# A nanobody on the strand face of a PKD/Chitinase domain

A glutamate on an exposed strand marked the site: in the starting nanobody, the arginines of CDR2 clustered around it and a nearby acid. It belongs to the target, a PKD/Chitinase domain-containing protein from Chloroflexota, of which the sequence below may be a single domain. All structures and binding effects here are model predictions, and experiments could show otherwise.

Target sequence: MPNGDKFGIGDEVKVIIRVSDPDGVKLFKWGVFTQNNVAVEGGDRNCGNATECGIDEEFEAVLEGTFQVGVEAEDANGKRTIETKQIYVG

Starting nanobody: QVQLVESGGGLVQPGGSLRLSCAASGITISNAFGGWYRQAPGKQRELVARSRPYSRAKYADSVKGRFTISRDNDKSTVYLQMNSLKPEDTAVYYCNIERIGYLSGPDEESWGQGTQVTVSS

Predicted starting complex, target first:
Amino acid sequence: MPNGDKFGIGDEVKVIIRVSDPDGVKLFKWGVFTQNNVAVEGGDRNCGNATECGIDEEFEAVLEGTFQVGVEAEDANGKRTIETKQIYVG
Amino acid sequence: QVQLVESGGGLVQPGGSLRLSCAASGITISNAFGGWYRQAPGKQRELVARSRPYSRAKYADSVKGRFTISRDNDKSTVYLQMNSLKPEDTAVYYCNIERIGYLSGPDEESWGQGTQVTVSS
């Protein structure tokens, strides 16, 4: 289990995503979701089959609660992988 | 079916103001990302402003401090207030509404047909 990421209302939450695949990363999609599965931030990135790809994003936490950061990556062969992490704003 | 109708474009002098509206039908915008993009002749479409459900709006550096995105969820309408307009802001402005799917769920995205903004003396 990752360390609890705890933030206060008004904090700048930094989302750092790094994806790697020796066959190349085609694209990935990401989002920050509420407990009701509503995206409060998100997007996608075309990685052009680079073996490493990522983003650095920031958002201001304006809603308290438990959020889930999720990433779905697709490699050059069409294989998909999903990773998630919880964060807390209180 | 989802339809987005932009309005409020036109011809304005440098330093002037315009307010664009994007009326959405067939979709609830309260949990959606609303955005304004623009495309000048011979250039790629670029993000101008993006309204997010529970976070601060984001703006292109070139419009920060001059443009303000807002929304009225009861009217399913997204607005772009454009102040201190410059000739460089001349473009067709497109409204975009997007819901990002939970994890592997499908995203939903819609675009308007565009409204012309011309800033000329």

Residues are numbered sequentially along each chain, without an antibody numbering scheme. At the start, the binder's CDR1 lay over target residues 38 to 41, CDR2 formed salt bridges with target Glu41, Glu57 and Glu60, and CDR3 reached across to target Phe33, Gln68 and Thr84. Both chains have a Phe33. Every change was made to the binder, and each round was built on and compared with the reference, the best design up to then.

## Around target Lys29, Glu41 and Asp44

Round 1 introduced Asp107Asn in CDR3, and the variant was predicted to bind more strongly than the starting design. The aspartate had only grazed target Lys29, whereas the asparagine rested against it, and binder Ile100 gained contact with target Phe33. Removing a negative charge near target Asp44 plausibly eased repulsion. This variant became the reference.

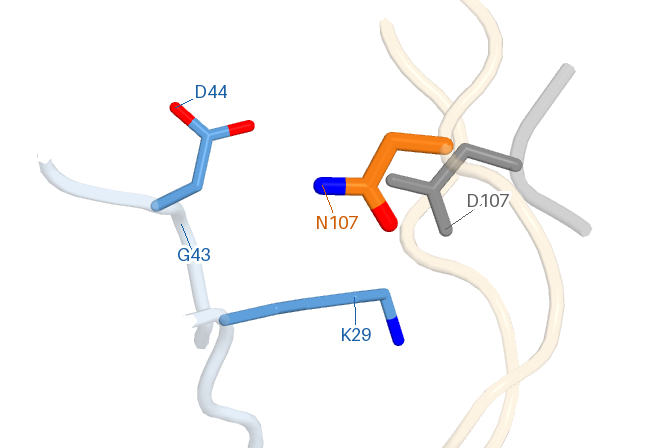
Asp107Asn beside target Lys29, Gly43 and Asp44, with the old side chain gray, the new one orange and target residues blue. Dashes in these pictures mark polar contacts in a single prediction; some don't hold up in repeat predictions, and the text doesn't count them.

In round 2, Arg52Tyr+Glu98Lys ranked above the reference for predicted binding. In CDR2, Tyr52 replaced a salt bridge to target Glu41 with a hydrogen bond and close packing. Binder Lys58 took up a salt bridge to that glutamate, while Arg50 lost its own. In CDR3, Glu98 had lacked a steady partner, but Lys98 paired with target Asp44, and Asn107 no longer leaned on target Lys29. The charge reversal made sense on an acidic surface, although neither change was tested alone. Both were carried forward.

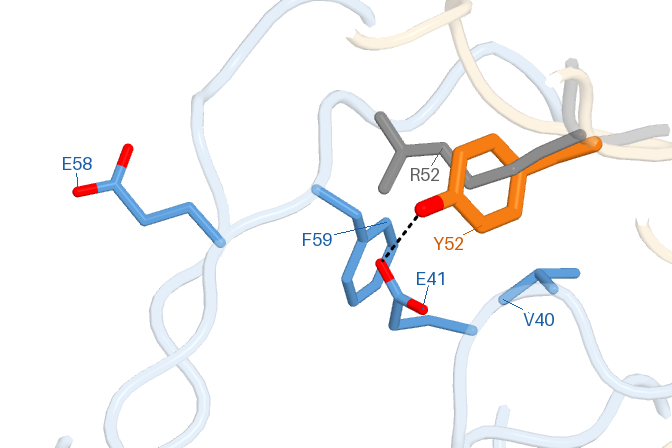
Arg52Tyr with target Val40, Glu41, Glu58 and Phe59.

For round 3, Ser104Lys+Gly105Tyr in CDR3, the predicted binding outlook was neutral. Ser104 had brushed target Lys29, Glu72 and Ile82; the lysine lay against Ile82 without forming a salt bridge. Position 105 kept its backbone hydrogen bond to target Lys29, and the new ring found no partner, suggesting that it pointed away. The reference stayed.

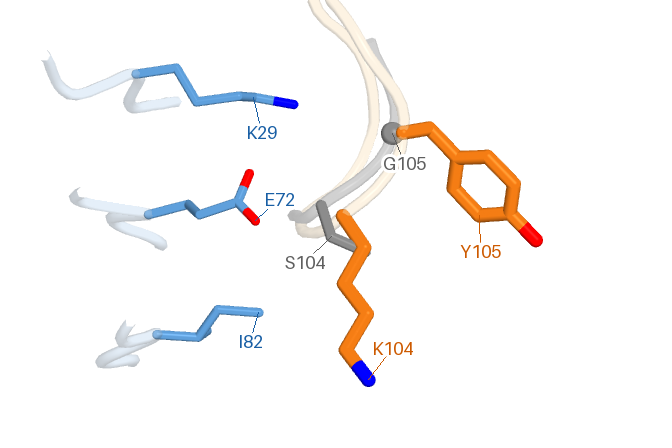
Ser104Lys+Gly105Tyr near target Lys29, Glu72 and Ile82.

Round 4 combined Phe33Tyr+Lys58Arg, in CDR1 and CDR2, and modelled binding was weaker. The binder's phenylalanine had covered target Ala39 through Gly42. Tyrosine gained a hydrogen bond to the Gly42 backbone but left Ala39 and Val40. Arg58 lacked the lysine's salt bridge to target Glu41, and binder Tyr52 and Ser55 lost their hydrogen bonds to the same strand. Even conservative changes seemed to upset this closely fitted patch, and the pair was dropped.

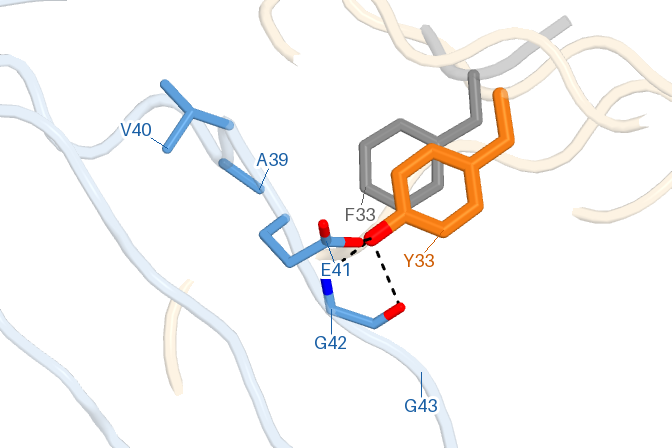
Phe33Tyr over the target stretch from Ala39 to Gly43.

Round 5, Gly101Asp in CDR3, ranked far below the reference for predicted binding. The backbone at 101 still hydrogen-bonded to target Lys29, but that of binder Leu103 no longer did, and the aspartate made no salt bridge with the lysine. The loop may have needed glycine's small size or flexibility here. The change was not kept.

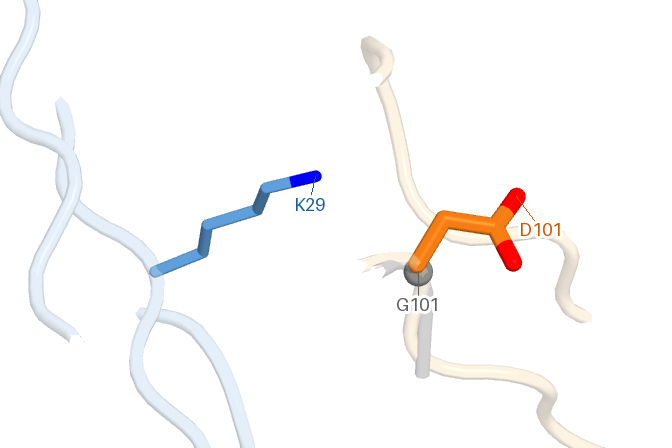
Gly101Asp next to target Lys29.

## CDR3 between target Phe33 and Asp44

Round 6 tried Arg56His+Tyr102Gly, and the computed outlook for binding was strongly negative. In the reference, CDR2's Arg56 had formed a salt bridge and a backbone hydrogen bond with target Glu60 and touched Val62. CDR3's Tyr102 had nestled against target Phe33, Asn37 and Gln68, hydrogen-bonding to the last. The discarded variant could not be placed reliably on the target, so the cost of losing the charge could not be separated from that of losing the ring.

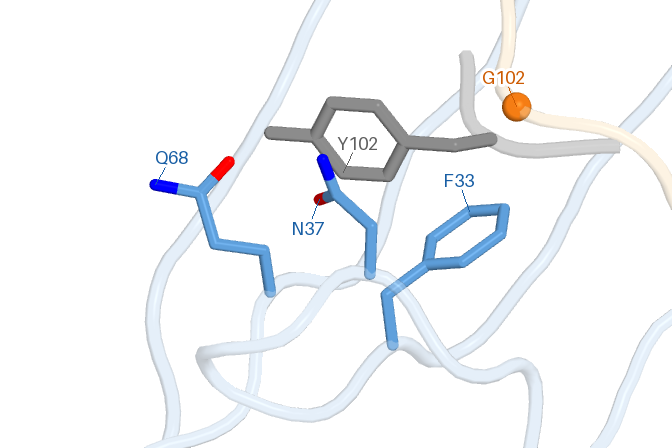
Tyr102Gly with target Phe33, Asn37 and Gln68.

With Ile100Thr+Tyr102Trp, both in CDR3, round 7 was predicted to bind far less strongly. Ile100 had supplied a nonpolar surface against target Phe33, Ala39 and Gly42. Threonine is smaller and more polar, while tryptophan is bulkier than tyrosine and lacks its hydroxyl. Either could have spoiled the fit, but the modelled complex was too uncertain to tell. Neither was retained.

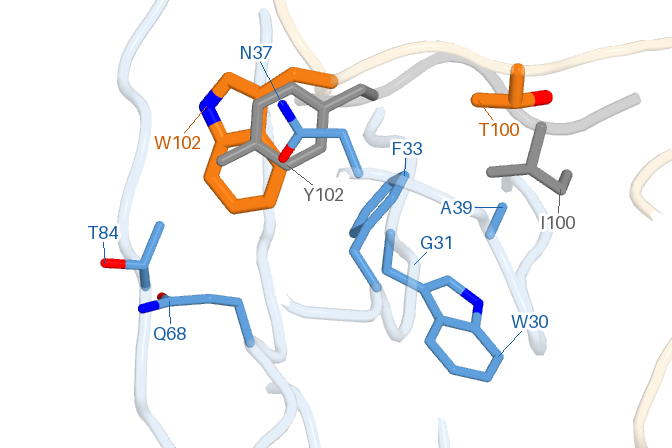
Ile100Thr+Tyr102Trp among target residues including Phe33, Asn37, Ala39 and Gln68.

Set against the reference, round 8's Tyr102Gly+Asn107Asp ranked far lower for predicted binding. It removed the ring from target Phe33 and put an acid back at 107, where the reference asparagine was hydrogen-bonded to target Asp44. No dependable binding arrangement emerged. Lost packing and charge repulsion were both plausible causes, and the reference stood.

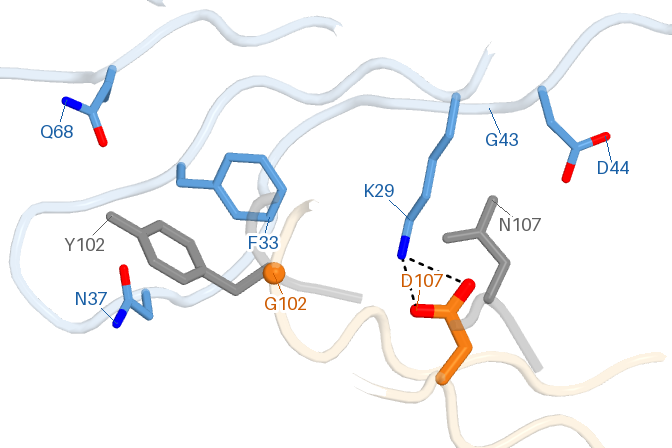
Tyr102Gly+Asn107Asp with target Lys29, Phe33, Asn37, Asp44 and Gln68.

Round 9 made Tyr102Leu+Gly105Asp, with a negative outlook for predicted binding. Leucine preserved contact with target Phe33 and Asn37 and added a backbone hydrogen bond to Lys29, but lost Gln68 altogether. Asp105 kept the glycine's backbone bond to target Lys29. A nonpolar side chain apparently did part of the tyrosine's job, though the added acid might also have contributed to the decline. The pair was set aside.

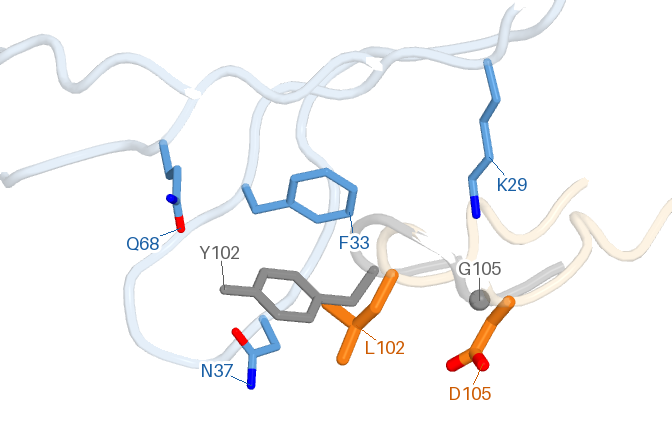
Tyr102Leu+Gly105Asp with target Lys29, Phe33, Asn37 and Gln68.

Round 10 tested Asn107Lys alone, and binding was predicted to be far weaker. The asparagine's hydrogen bond to target Asp44 might have given way to a salt bridge, but the variant had no trustworthy position on the target. A long cation may have been unwelcome near target Lys29, with binder Lys98 already serving Asp44. The neutral asparagine, favored over both aspartate and lysine, stayed.

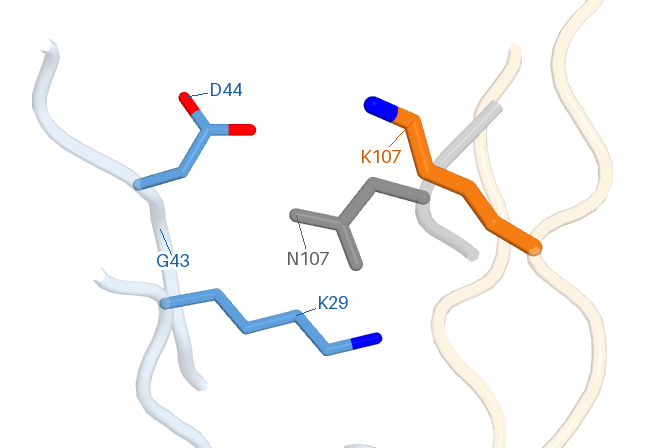
Asn107Lys near target Lys29, Gly43 and Asp44.

In round 11, Arg50Tyr+Ile100Tyr fell far below the reference in predicted binding. CDR2 position 50 had no steady target partner before or after. Tyr100 lay over target Gly42 and Gly43, giving up the isoleucine's contacts with Phe33 and Ala39. Binder Tyr52, Tyr54 and Ser55 also lost contacts between target Val38 and Glu41, despite gains for Arg56 with target Glu12 and Leu103 with Ile82 and Thr84. The larger ring may have displaced the loops, and the variant was dropped.

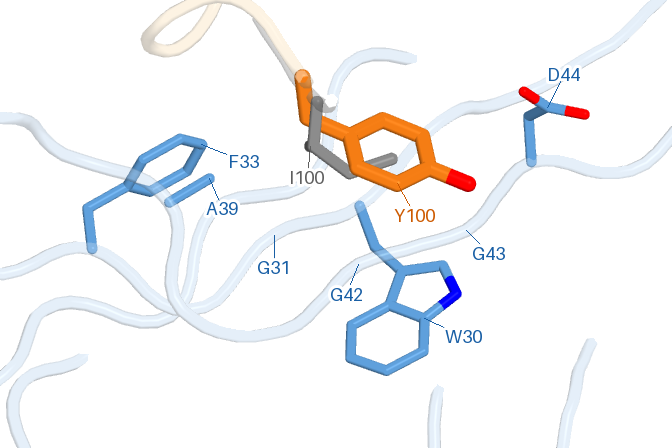
Ile100Tyr among target residues including Phe33, Ala39, Gly42 and Gly43.

The modelled binding outlook for round 12, Gly105Phe+Asn107Pro, was strongly negative. These CDR3 positions had hydrogen-bonded to target Lys29 and Asp44 respectively, and the variant's placement was unresolved. Since a ring at 105 had been tolerated in round 3, proline was the likelier cause: it lacks the amide side chain and restricts the backbone. Neither change went forward.

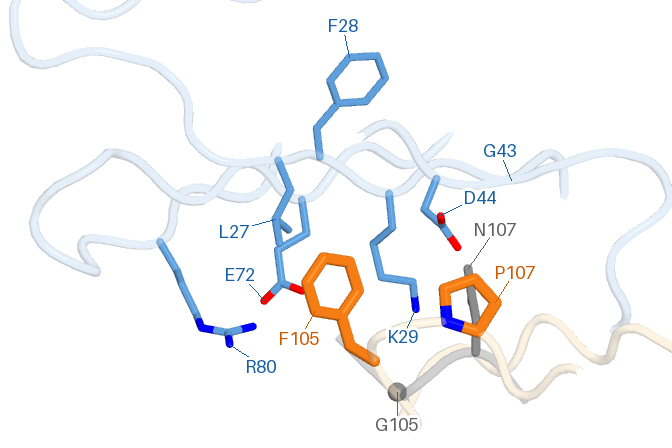
Gly105Phe+Asn107Pro, laid onto the earlier design's pose, near target Lys29, Asp44, Glu72 and Arg80.

## CDR2 and the middle of CDR3

Round 13 paired Tyr52Gly+Ser55Ile in CDR2, and the variant was predicted to bind about as strongly as the reference. Gly52 gave up the tyrosine's hold on target Glu41, but binder Arg50 regained its salt bridge there, perhaps compensating. Ile55 kept the serine's contact with target Phe59 and lost its hydrogen bond to the Val40 backbone. Losses and gains may have cancelled, and the reference was unchanged.

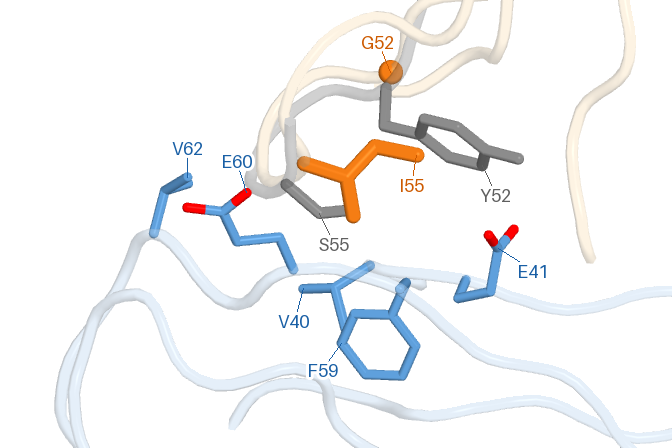
Tyr52Gly+Ser55Ile with target Val40, Glu41, Phe59, Glu60 and Val62.

Round 14, Ser55Ile+Ser104Gly, ranked higher than the reference for predicted binding. With Tyr52 present, Ile55 settled against target Glu41 and Val62 in place of the serine's Val40 and Phe59 contacts. Gly104 made a backbone hydrogen bond to target Glu72, which serine had only skimmed. Binder Ile100 reached target Gly43, Leu103 met target Phe33, and a backbone bond to target Lys29 passed from Leu103 to Tyr102. Added nonpolar contact and a more pliable CDR3 could each have helped. Both changes entered the new reference.

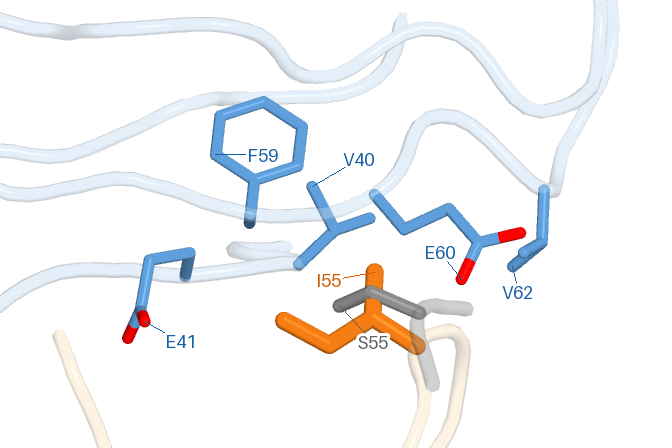
Ser55Ile with target Val40, Glu41, Phe59, Glu60 and Val62.

For round 15, Tyr54Leu+Leu103Thr, the outlook for predicted binding was sharply negative. In CDR2, Leu54 retained target Val38 and Leu63 but lost Val40. In CDR3, Thr103 touched target Ile82 and Thr84, leaving Phe33 and Gly70, which leucine had covered. Binder Gly101 and Tyr102 also lost their backbone bonds to target Lys29. The smaller side chains probably underfilled both nonpolar patches, and the pair was discarded.

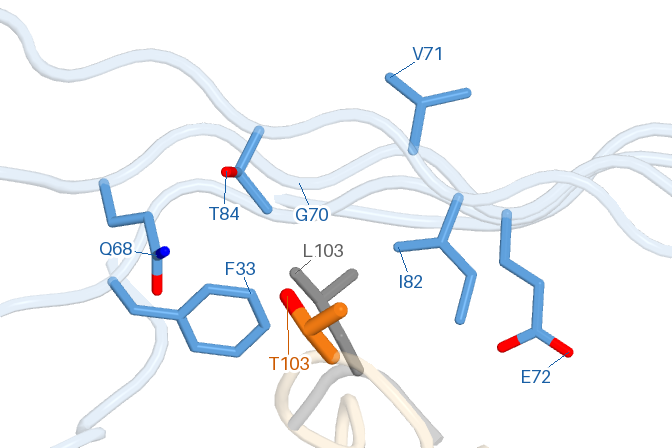
Leu103Thr among target residues including Phe33, Gly70, Ile82 and Thr84.

Round 16 brought in Tyr52His+Tyr102Ser, and computed binding was far weaker. His52 shifted from target Glu41 to Val40 and the Ala39 backbone, while binder Arg50 returned to Glu41 and CDR1 lost contact with target Val38, Ala39 and Gly42. Ser102 kept only the backbone bond to target Lys29, abandoning Phe33, Asn37 and Gln68. As Tyr52 had been replaceable in round 13, suspicion fell mainly on position 102, though histidine could have done harm of its own. Both tyrosines stayed.

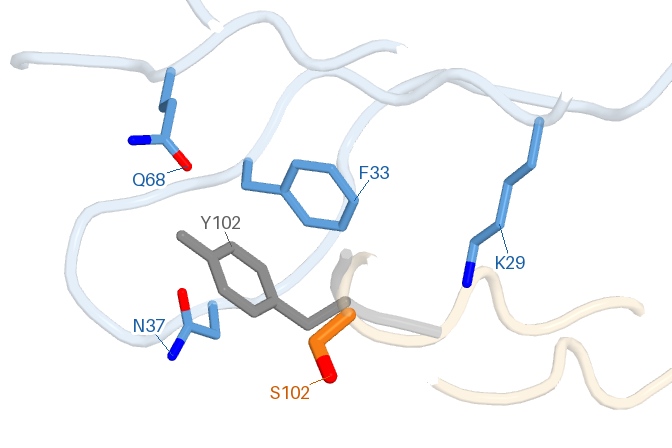
Tyr102Ser with target Lys29, Phe33, Asn37 and Gln68.

Compared with the reference, Gly101Trp in round 17 ranked far lower for predicted binding. The backbone hydrogen bond to target Lys29 survived, so the contacts did not explain the drop. Together with the aspartate result, it suggested that this point in CDR3 had little tolerance for a side chain. Glycine remained.

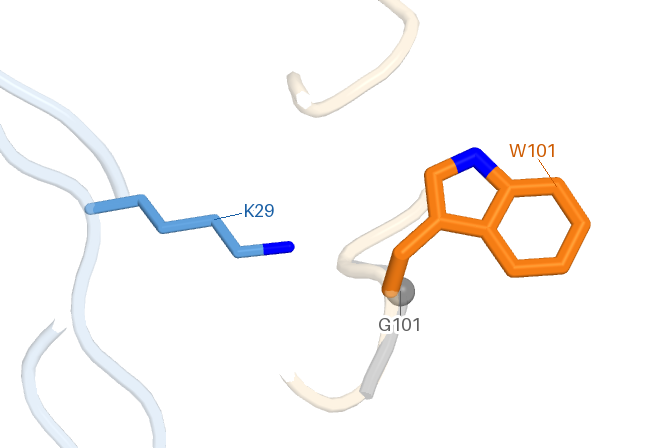
Gly101Trp next to target Lys29.

Round 18 made Arg99Phe+Gly105Gln in CDR3, and the predicted binding outlook was neutral. Neither residue at 99 engaged the target steadily, and Gln105 preserved the glycine's backbone bond to target Lys29. Both side chains probably faced away from the interface. The reference was retained.

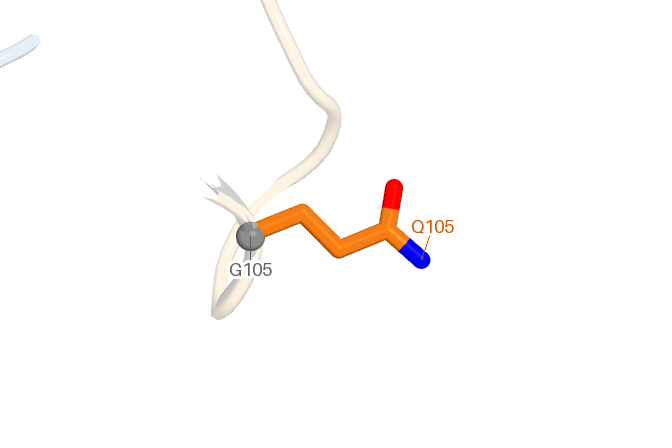
Gly105Gln, with no target residue close enough to be drawn.

## What the target favors

The best design was that of round 14, carrying Arg52Tyr+Ser55Ile+Glu98Lys+Ser104Gly+Asp107Asn. Its predicted binding ranked far above that of the starting nanobody, with moderate confidence in the modelled interface.

Final nanobody: QVQLVESGGGLVQPGGSLRLSCAASGITISNAFGGWYRQAPGKQRELVARSYPYIRAKYADSVKGRFTISRDNDKSTVYLQMNSLKPEDTAVYYCNIKRIGYLGGPNEESWGQGTQVTVSS

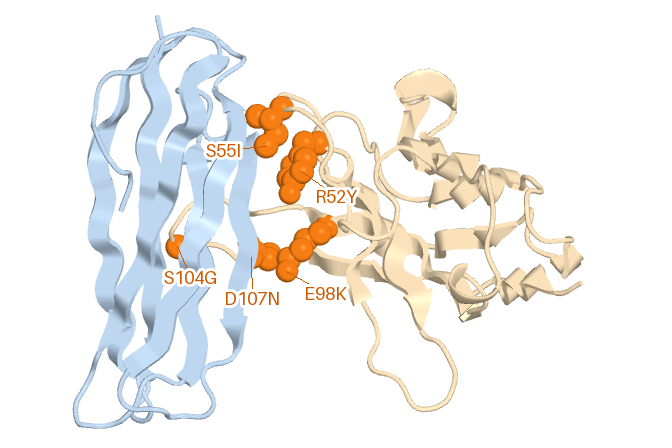
The whole final complex, with the target pale blue, the binder pale orange and side chains that differ from the start as orange spheres.

The predictions favored nonpolar cover for target Phe33, supplied by binder Ile100, Tyr102 and Leu103, with the tyrosine also hydrogen-bonding to target Gln68. Every variant that altered these positions did worse, although each carried a second change. Around them, the models preferred glycine at 101, a neutral amide at 107 between target Lys29 and Asp44, and, as part of a pair, glycine at 104 beside target Glu72. Positions 99 and 105 appeared more permissive.

Along the acidic side, the favored design matched binder Lys98 to target Asp44, Lys58 and Tyr52 to Glu41, and Arg56 to Glu60. Binder Phe33, Tyr54 and Ile55 covered the neighboring surface from target Val38 to Gly42, along with Val62 and Leu63. The predictions argued against a side chain at 101, either charge at 107, and shrinking or enlarging the CDR3 residues that met target Phe33.